# Antibody Fv substitutions against a bacterial CoA ligase

The target was bacterial 3-[(3aS,4S,7aS)-7a-methyl-1,5-dioxo-octahydro-1H-inden-4-yl]propanoyl:CoA ligase.

Target sequence, possibly a single domain: MIISGGENIYPAEVESVMLGHPDVAEAALIGVPDPEWGEVGRAIVVRRPGSALTEAELLAYLRSRLASYKVPKFVVFVEDLPKTGAGKIDRAMLRRCYGNQ

Starting Fv, with heavy (HC) and light (LC) chains each numbered sequentially: VH: QVQLVQSEAEVKKPGSSVKVSCKASGGTSRSYFLSWVRQAPGQGLEWMGGINEAIRYINYAQKFQGRVTITADKSTSTAYMELSSLRSEDTAVYYCAREDFVDDGDDEVETTYWGQGTLVTVSS VL: DIQMTQSPSSLSASVGDRVTITCRASQSIDDELNWYQQKPGKAPKLLIYAAKKLQSGVPSRFSGSGSGTDFTLTISSLQPEDFATYYCQQIYTMPLTFGQGTKVEIK

Backbone model:
């Protein structure tokens, strides 16, 4: 759970919406510190091969489907998400790498 | 088990560069993080930076930003750390350290393997 | 960056003594803390990961405790082979950082 400006944001809800985009192959939402809101969402996104999806396009897609406070402030496009030996998204590694401004 | 073997000790002049290698053998982790850590004579451990090649992630400690370059060659299982514009205070033992993360459901087992260290001496 | 402060910087103790070393993080790192042992001329060796989980092959006299900002490494009965320098390291966020080290000398 991410708390942004006193509002609760649940990563699974936002991740589900991101995965609905036809050019998104994998997605994770993490919280990062923010001087204005305390904490905000950062989306870590793997695009489908050959996609030219931009941050602005993904954010516009999310704004039409989520309450404004749930929309991630930042999007990072990556080649792959870190995985555990079991093949699950390694959320500890993801936060370690991308969880600090 | 993973074994990390580093290149041999080097003597360098101020202003030059050094490139230390770290070759891995063994291991079954899908994703691991490899760090470069140095230790000046009589001093503590200092993290310089690291790489997770599987996800193409690199991070450098601010102190070394602009002077250090970390790369990896997956085909030879070898990582490299290059430090440029060498000064006498860069005299240290340079280690590679690899963190393997294994998730077996309820627990993550972490282990850390260390190379033997590479002494780099910077002197005129 | 997260600063890690170890104390004491050195200590002397007798074989059989209980030894404690503390490590304080400048902000919460949950339980993402490693403890290493380093003997002169050797690479560090992982003792404890996740603040309190004992690495395979490490004697049970070693234990770790704490979460958040305050962490402790304990050696319940000091042995002659425990003469070494001990380091904590946070792995919670980049850049990774070490404590300054604690040198343990056997009387």
């Amino acid at each position: 759970m991410i708390i942004s400006g006193g509002e609760n944001i649940y990563p699974a809800e936002v991740e589900s919406v991101m995965l609905g985009h036809p050019d998104v192959a994998e997605a994770a939402l993490i919280g990062v510190p923010d001087p204005e809101w305390g904490e905000v969402g950062r989306a870590i996104v793997v695009r489908r091969p050959g996609s030219a999806l931009t941050e602005a396009e993904l954010l516009a897609y999310l704004r039409s489907r989520l309450a404004s406070y749930k929309v991630p402030k930042f999007v990072v496009f990556v080649e792959d998400l870190p995985k555990t030996g079991a093949g699950k998204i390694d959320r500890a590694m993801l936060r370690r790498c991308y969880g600090n401004q | 088990q993973v074994q990390l073997v580093q290149s041999e000790a080097e003597v360098k002049k101020p202003g030059s560069s050094v490139k230390v290698s770290c070759k891995a053998s063994g291991g079954t982790s899908r994703s691991y993080f490899l760090s470069w850590v140095r230790q000046a004579p009589g001093q503590g451990l200092e993290w310089m930076g690291g790489i997770n090649e599987a996800i193409r992630y690199i991070n450098y400690a601010q102190k070394f930003q602009g002077r250090v370059t970390i790369t990896a060659d997956k085909s030879t299982s070898t990582a490299y750390m290059e430090l440029s514009s060498l000064r006498s205070e860069d005299t240290a033992v340079y280690y590679c350290a690899r963190e393997d993360f294994v998730d077996d459901g309820d627990d993550e087992v972490e282990t850390t393997y260390w190379g033997q260290g590479t002494l780099v001496t910077v002197s005129s | 960056d997260i600063q890690m402060t170890q104390s004491p910087s050195s200590l002397s103790a007798s074989v059989g003594d209980r030894v404690t070393i503390t490590c304080r993080a400048s902000q919460s790192i949950d339980d993402e803390l490693n403890w290493y042992q380093q003997k002169p001329g050797k690479a560090p060796k992982l003792l404890i990961y996740a603040a309190k989980k004992l690495q395979s092959g490490v004697p049970s006299r070693f234990s770790g405790s704490g979460s958040g900002t305050d962490f402790t490494l304990t050696i319940s009965s000091l042995q002659p082979e425990d003469f070494a320098t001990y380091y904590c390291q946070q792995i919670y966020t980049m850049p990774l950082t070490f404590g300054q080290g604690t040198k343990v000398e056997i009387k």

All structures and changes in binding described here were predicted, not measured.

## HC alanine 54 to leucine, isoleucine 55 to phenylalanine and tyrosine 57 to phenylalanine

In CDR-H2, Ala54 grazed target Asp80 and Ile55 rested on Leu81 and Pro82. HC Tyr57 lay against target Cys97 and Tyr98, hydrogen-bonding to the Cys97 backbone. Computed binding went down sharply. HC Phe55 reached a wider hydrophobic patch, including target Val78 and Leu94, while HC Phe57 lost the hydrogen bond and Leu54 added nothing. The extra contact evidently did not ensure a better fit.

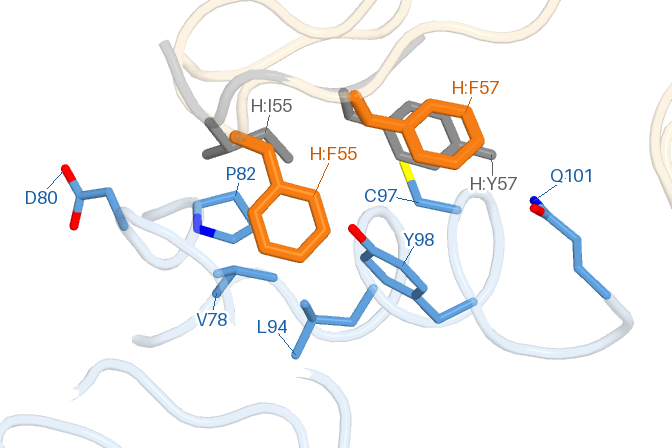
HC isoleucine 55 and tyrosine 57 to phenylalanine near target Val78, Pro82, Leu94, Cys97 and Tyr98, with old side chains gray, new ones orange and target residues blue. In every panel, a dashed line is a polar contact in that particular model; only those that persist from model to model count as bonds in the text.

## HC isoleucine 55 to tryptophan, tyrosine 57 to tryptophan and aspartate 103 to threonine

The same two CDR-H2 contacts were changed along with HC Asp103, which touched target Ala86 from CDR-H3. This mutant was a much poorer predicted binder and could not be placed reliably. Two bulky indoles may have crowded the site.

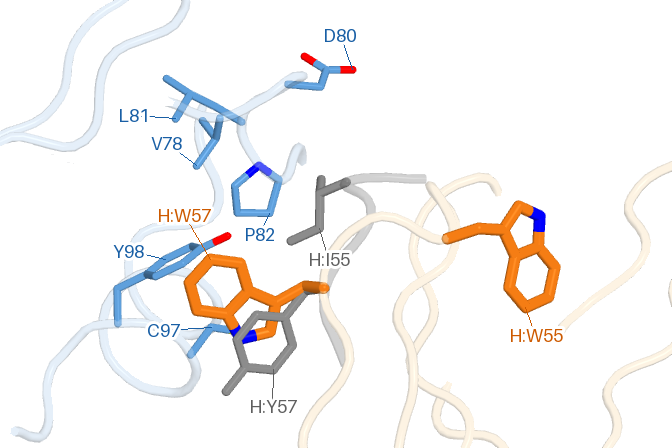
HC isoleucine 55 and tyrosine 57 to tryptophan, superposed on the working design's pose, near target Val78, Pro82, Cys97 and Tyr98.

## LC isoleucine 91 to tyrosine, tyrosine 92 to leucine and leucine 96 to glutamine

In CDR-L3, Ile91 and Leu96 contacted target Arg96, and Tyr92 contacted Arg95. LC residues 91 and 92 also hydrogen-bonded to these arginines through their backbones. The modelled interface deteriorated. Both bonds disappeared, as did the salt bridge from LC Glu32 to target Arg96, suggesting a loosened hold on the arginine pair.

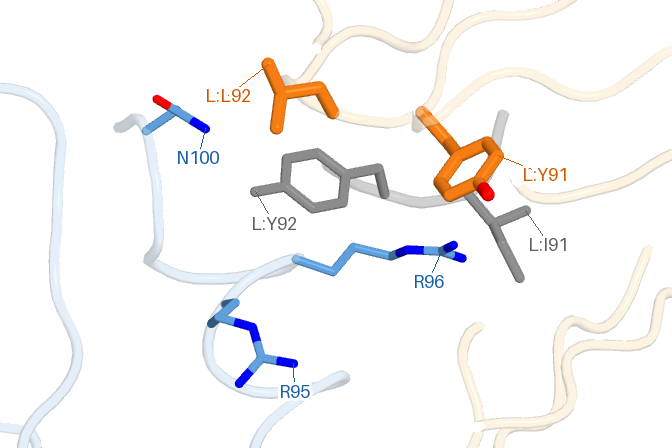
LC isoleucine 91 to tyrosine and tyrosine 92 to leucine near target Arg95, Arg96 and Asn100.

## HC asparagine 52 to phenylalanine

Asn52, in CDR-H2, only brushed target Met93. The substitution was predicted to improve binding, and the mutant became the working design. HC Phe52 settled against target Pro82 and Met93, nonpolar surfaces probably better suited to a ring than an amide. HC Asp103 gained a hydrogen bond to the target Ala86 backbone, although the LC Glu32 bridge to Arg96 was lost.

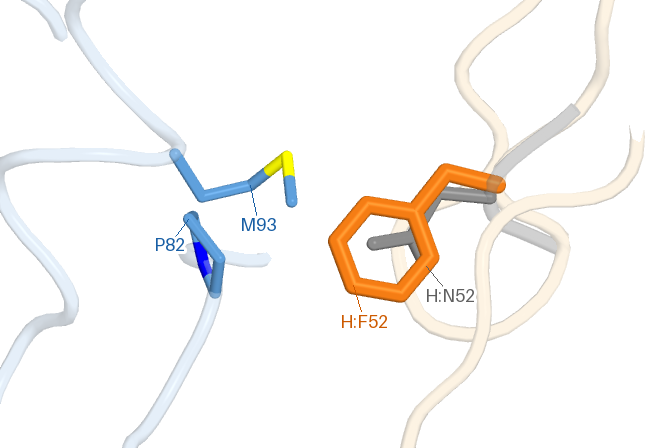
HC asparagine 52 to phenylalanine beside target Pro82 and Met93.

## HC tyrosine 57 to valine and aspartate 103 to valine; LC leucine 96 to isoleucine

HC Tyr57 covered target Cys97 and Tyr98, HC Asp103 met Gly85 and Ala86, and LC Leu96 touched Arg96. Computed binding fell steeply, leaving no dependable model of the complex. Valine may have been too short to replace the ring, though any of the substitutions could have contributed.

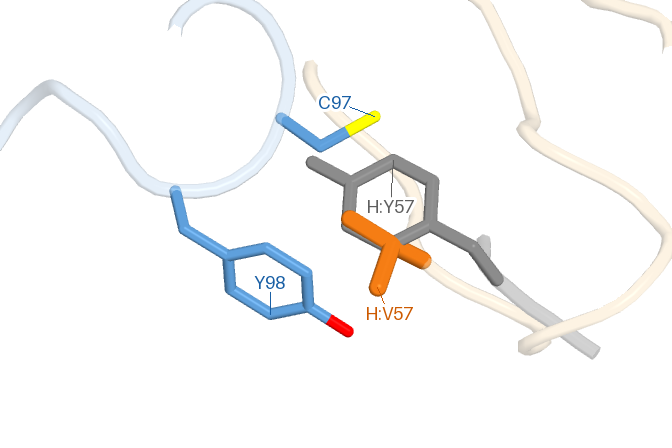
HC tyrosine 57 to valine beside target Cys97 and Tyr98.

## LC tyrosine 92 to aspartate

Tyr92 lay along target Arg95 and bonded to it through the backbone. The mutant was a poorer predicted binder. LC Asp92 scarcely reached either arginine, and LC Glu32 lost its salt bridge to Arg95. A ring supporting the arginine apparently mattered more than an added opposite charge.

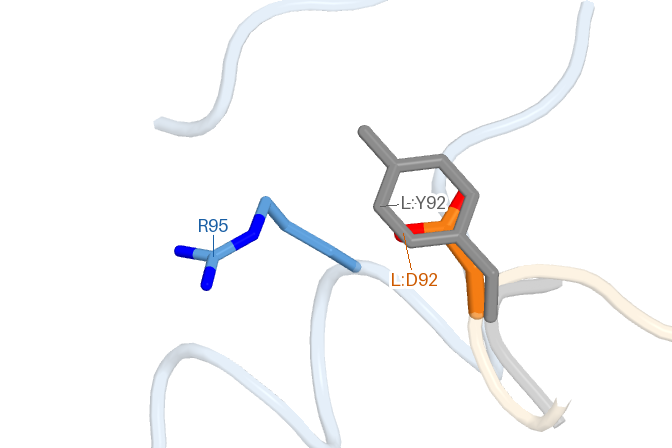
LC tyrosine 92 to aspartate beside target Arg95.

## LC glutamate 32 to aspartate

Glu32, in CDR-L1, formed a salt bridge with target Arg95. Computed binding was essentially unchanged, and glutamate was retained. The shorter acid made the same bridge, so either length seemed adequate.

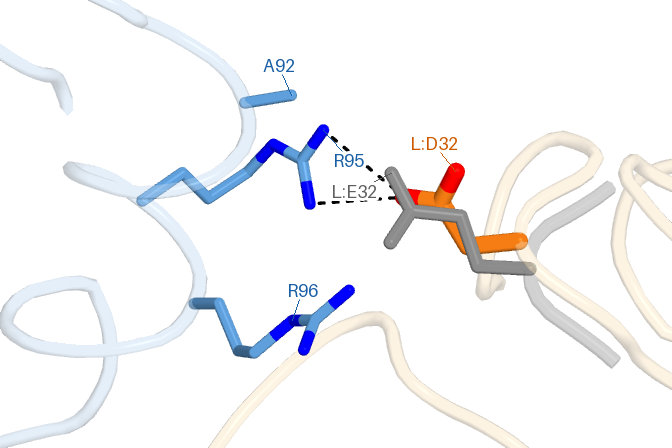
LC glutamate 32 to aspartate near target Ala92, Arg95 and Arg96.

## HC tyrosine 57 to alanine and glutamate 99 to glutamine; LC leucine 96 to arginine

HC Tyr57 sat on target Cys97 and Tyr98, while HC Glu99 paired with target Arg96 and LC Leu96 leaned on it. These substitutions were predicted to impair binding severely, and the pose became uncertain. Losing the ring, neutralizing an acid and placing a positive charge near Arg96 were all plausible causes.

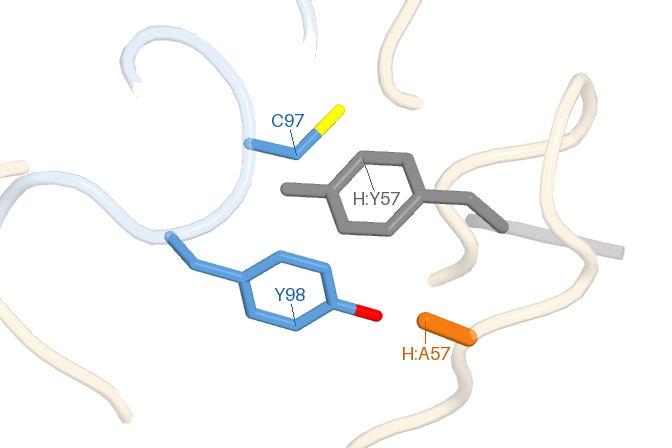
HC tyrosine 57 to alanine beside target Cys97 and Tyr98.

## HC isoleucine 55 to leucine and tyrosine 57 to phenylalanine; LC isoleucine 91 to tryptophan

HC Ile55 contacted target Asp80 through Pro82, HC Tyr57 held Cys97 and Tyr98, and LC Ile91 engaged Arg96. The modelled interface improved greatly, and all three substitutions entered the working design.

In a shifted pose, HC Leu55 nestled among target Val78, Pro82, Leu94, Cys97 and Tyr98, with a backbone hydrogen bond to Tyr98. HC Ala54 gained backbone pairing with target Glu79. HC Phe57 still covered Cys97 and Tyr98, and LC Trp91 kept the packing and backbone bond to Arg96. Leucine plausibly fitted the hydrophobic patch better, but its contribution was not isolated. Neither the HC Tyr57 hydroxyl nor the HC Glu99 salt bridge, also lost, appeared essential.

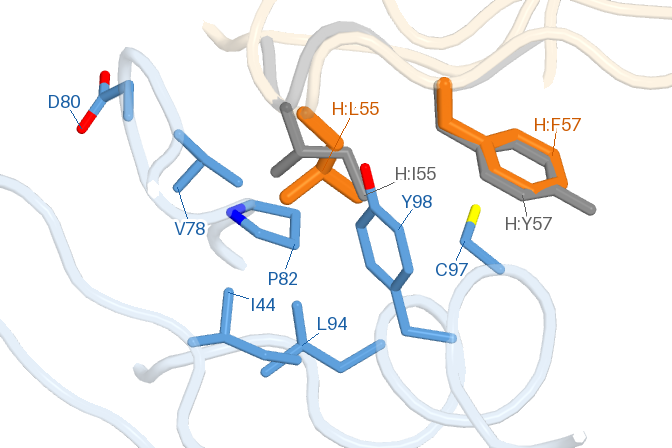
HC isoleucine 55 to leucine and tyrosine 57 to phenylalanine near target Val78, Pro82, Leu94, Cys97 and Tyr98, with the earlier binder superposed on the new pose.

## LC threonine 93 to phenylalanine

Thr93, in CDR-L3, hydrogen-bonded to target Asn100. Computed binding went down. LC Phe93 reached target Pro33, Arg96, Gly99 and Asn100, but the binder moved, pulling HC Phe33 off Met93 and Cys97 and HC Phe52 off Pro82. The new contacts probably cost more valuable ones.

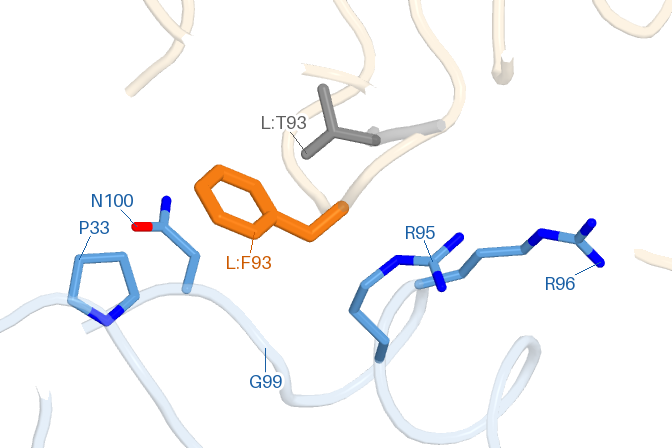
LC threonine 93 to phenylalanine near target Pro33, Arg96, Gly99 and Asn100.

## HC serine 31 to leucine and glutamate 108 to tyrosine; LC methionine 94 to leucine

HC Ser31 grazed target Asp80, HC Glu108 hydrogen-bonded to Thr84 and touched Ala86, and LC Met94 rested on Arg96. The result was a far poorer predicted binder. HC Leu31 gained contact with target Asp80 and Pro82, but HC Tyr108 found no stable partner and LC Leu94 hardly reached Arg96. Either loss may have outweighed the gain.

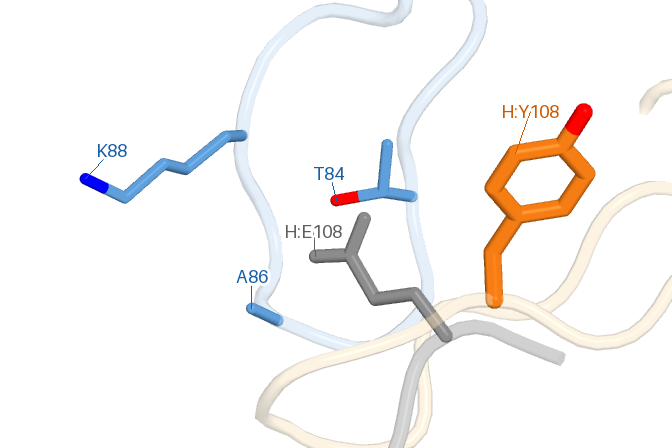
HC glutamate 108 to tyrosine near target Thr84, Ala86 and Lys88.

## HC alanine 54 to isoleucine and glutamate 110 to asparagine; LC lysine 52 to aspartate

HC Ala54 paired with the backbone of target Glu79 and Asp80, whereas the other two residues made no lasting contact. Computed binding held about level, and the working design stood. HC Ile54 preserved the pairing and added packing on Glu79. The other substituted positions stayed clear of the target, probably limiting their effect.

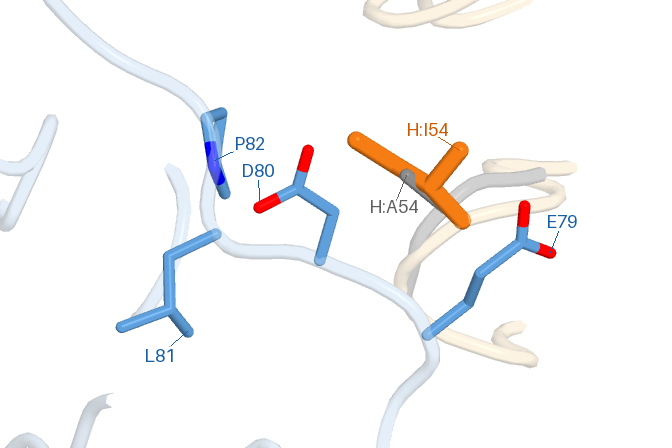
HC alanine 54 to isoleucine beside target Glu79 through Pro82.

## HC alanine 54 to isoleucine

The residue pairing with target Glu79 and Asp80 was now changed alone. The modelled interface was no better or worse, and the substitution was not kept. HC Arg30 gained a salt bridge to Glu79, perhaps offset as HC Phe101 and Glu108 lost interactions with target Thr84.

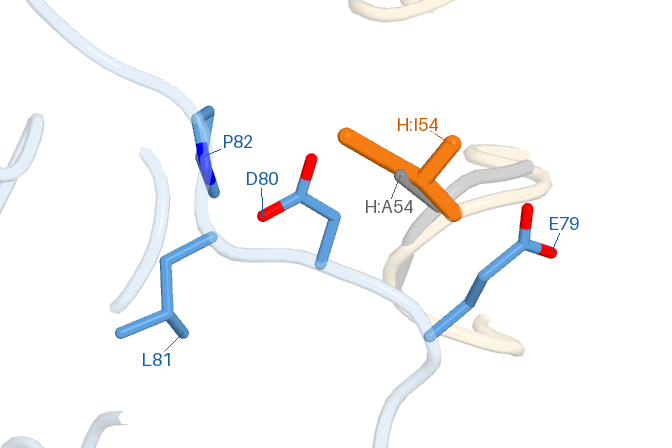
HC alanine 54 to isoleucine, as a single substitution, beside target Glu79 through Pro82.

## HC alanine 54 to isoleucine, arginine 56 to phenylalanine and valine 109 to serine

Next to Ala54 and its backbone pairing, HC Arg56 formed a salt bridge with target Glu79 and a backbone bond to Tyr98, but lay near the positively charged Arg47. HC Val109 had no consistent contact. Computed binding went up, making this mutant the working design.

HC Phe56 lay on target Val78 and Glu79, HC Arg30 bridged to Glu79, and HC Ser31 bonded to the Lys83 backbone. Because Ile54 alone was neutral and Ser109 stayed off the target, added packing and relief of repulsion at position 56 offered the likeliest explanation, although this was not tested separately.

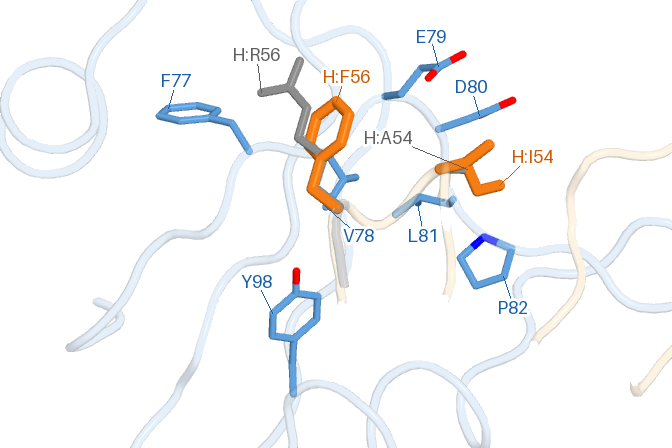
HC alanine 54 to isoleucine and arginine 56 to phenylalanine near target Phe77 through Pro82 and Tyr98.

## HC isoleucine 54 to histidine, leucine 55 to phenylalanine and glutamate 108 to tyrosine

HC Ile54 paired with target Glu79 and Asp80, HC Leu55 occupied the hydrophobic patch, and HC Glu108 bonded to Thr84. The modelled interface deteriorated markedly. The pose shifted, HC His54 lost the backbone pairing, Phe55 left target Val78 and Leu94, and HC Tyr108 abandoned Thr84. Both Phe55 and Tyr108 had appeared in earlier poor mutants, so either could have been responsible.

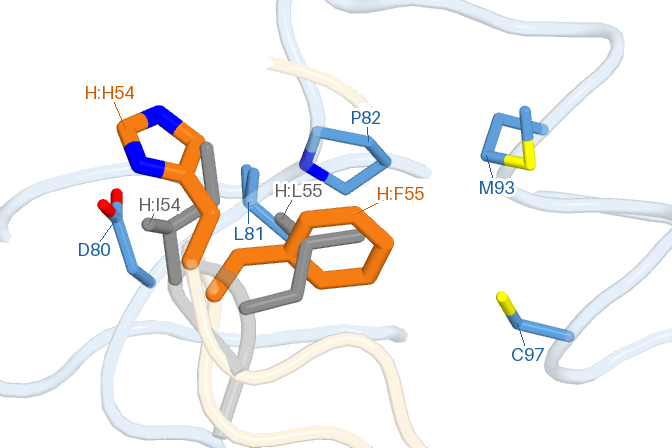
HC isoleucine 54 to histidine and leucine 55 to phenylalanine near target Asp80, Pro82, Met93 and Cys97, with the earlier binder superposed on the new pose.

## Overall design and target preferences

The best design carried HC Phe52, Ile54, Leu55, Phe56, Phe57 and Ser109 with LC Trp91. It was confidently modelled and a far better predicted binder than the starting Fv.

Final sequence: VH: QVQLVQSEAEVKKPGSSVKVSCKASGGTSRSYFLSWVRQAPGQGLEWMGGIFEILFFINYAQKFQGRVTITADKSTSTAYMELSSLRSEDTAVYYCAREDFVDDGDDESETTYWGQGTLVTVSS VL: DIQMTQSPSSLSASVGDRVTITCRASQSIDDELNWYQQKPGKAPKLLIYAAKKLQSGVPSRFSGSGSGTDFTLTISSLQPEDFATYYCQQWYTMPLTFGQGTKVEIK

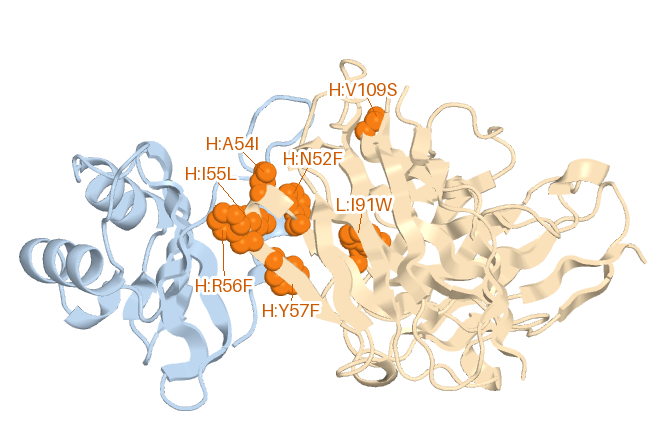
The final complex, with the target pale blue, the binder pale orange and side chains differing from the start as orange spheres.

The predictions favored a hydrophobic CDR-H2 over target Val78, Pro82, Met93, Leu94, Cys97 and Tyr98, with phenylalanine at HC 52, 56 and 57 and leucine at 55. Alanine or isoleucine at HC 54 supported backbone pairing with target Glu79 and Asp80. Target Arg95 and Arg96 were best met by an acid at LC 32, tryptophan at 91, tyrosine at 92 and methionine at 94. Hydrogen bonds from HC Glu108 to target Thr84 and LC Thr93 to Asn100 appeared worth keeping.

The predictions disfavored replacing LC Tyr92 with aspartate or LC Thr93 with phenylalanine. On weaker evidence from combined substitutions, they also argued against aromatics at HC 55 or 108, small residues or tryptophan at HC 57, and replacing LC Leu96.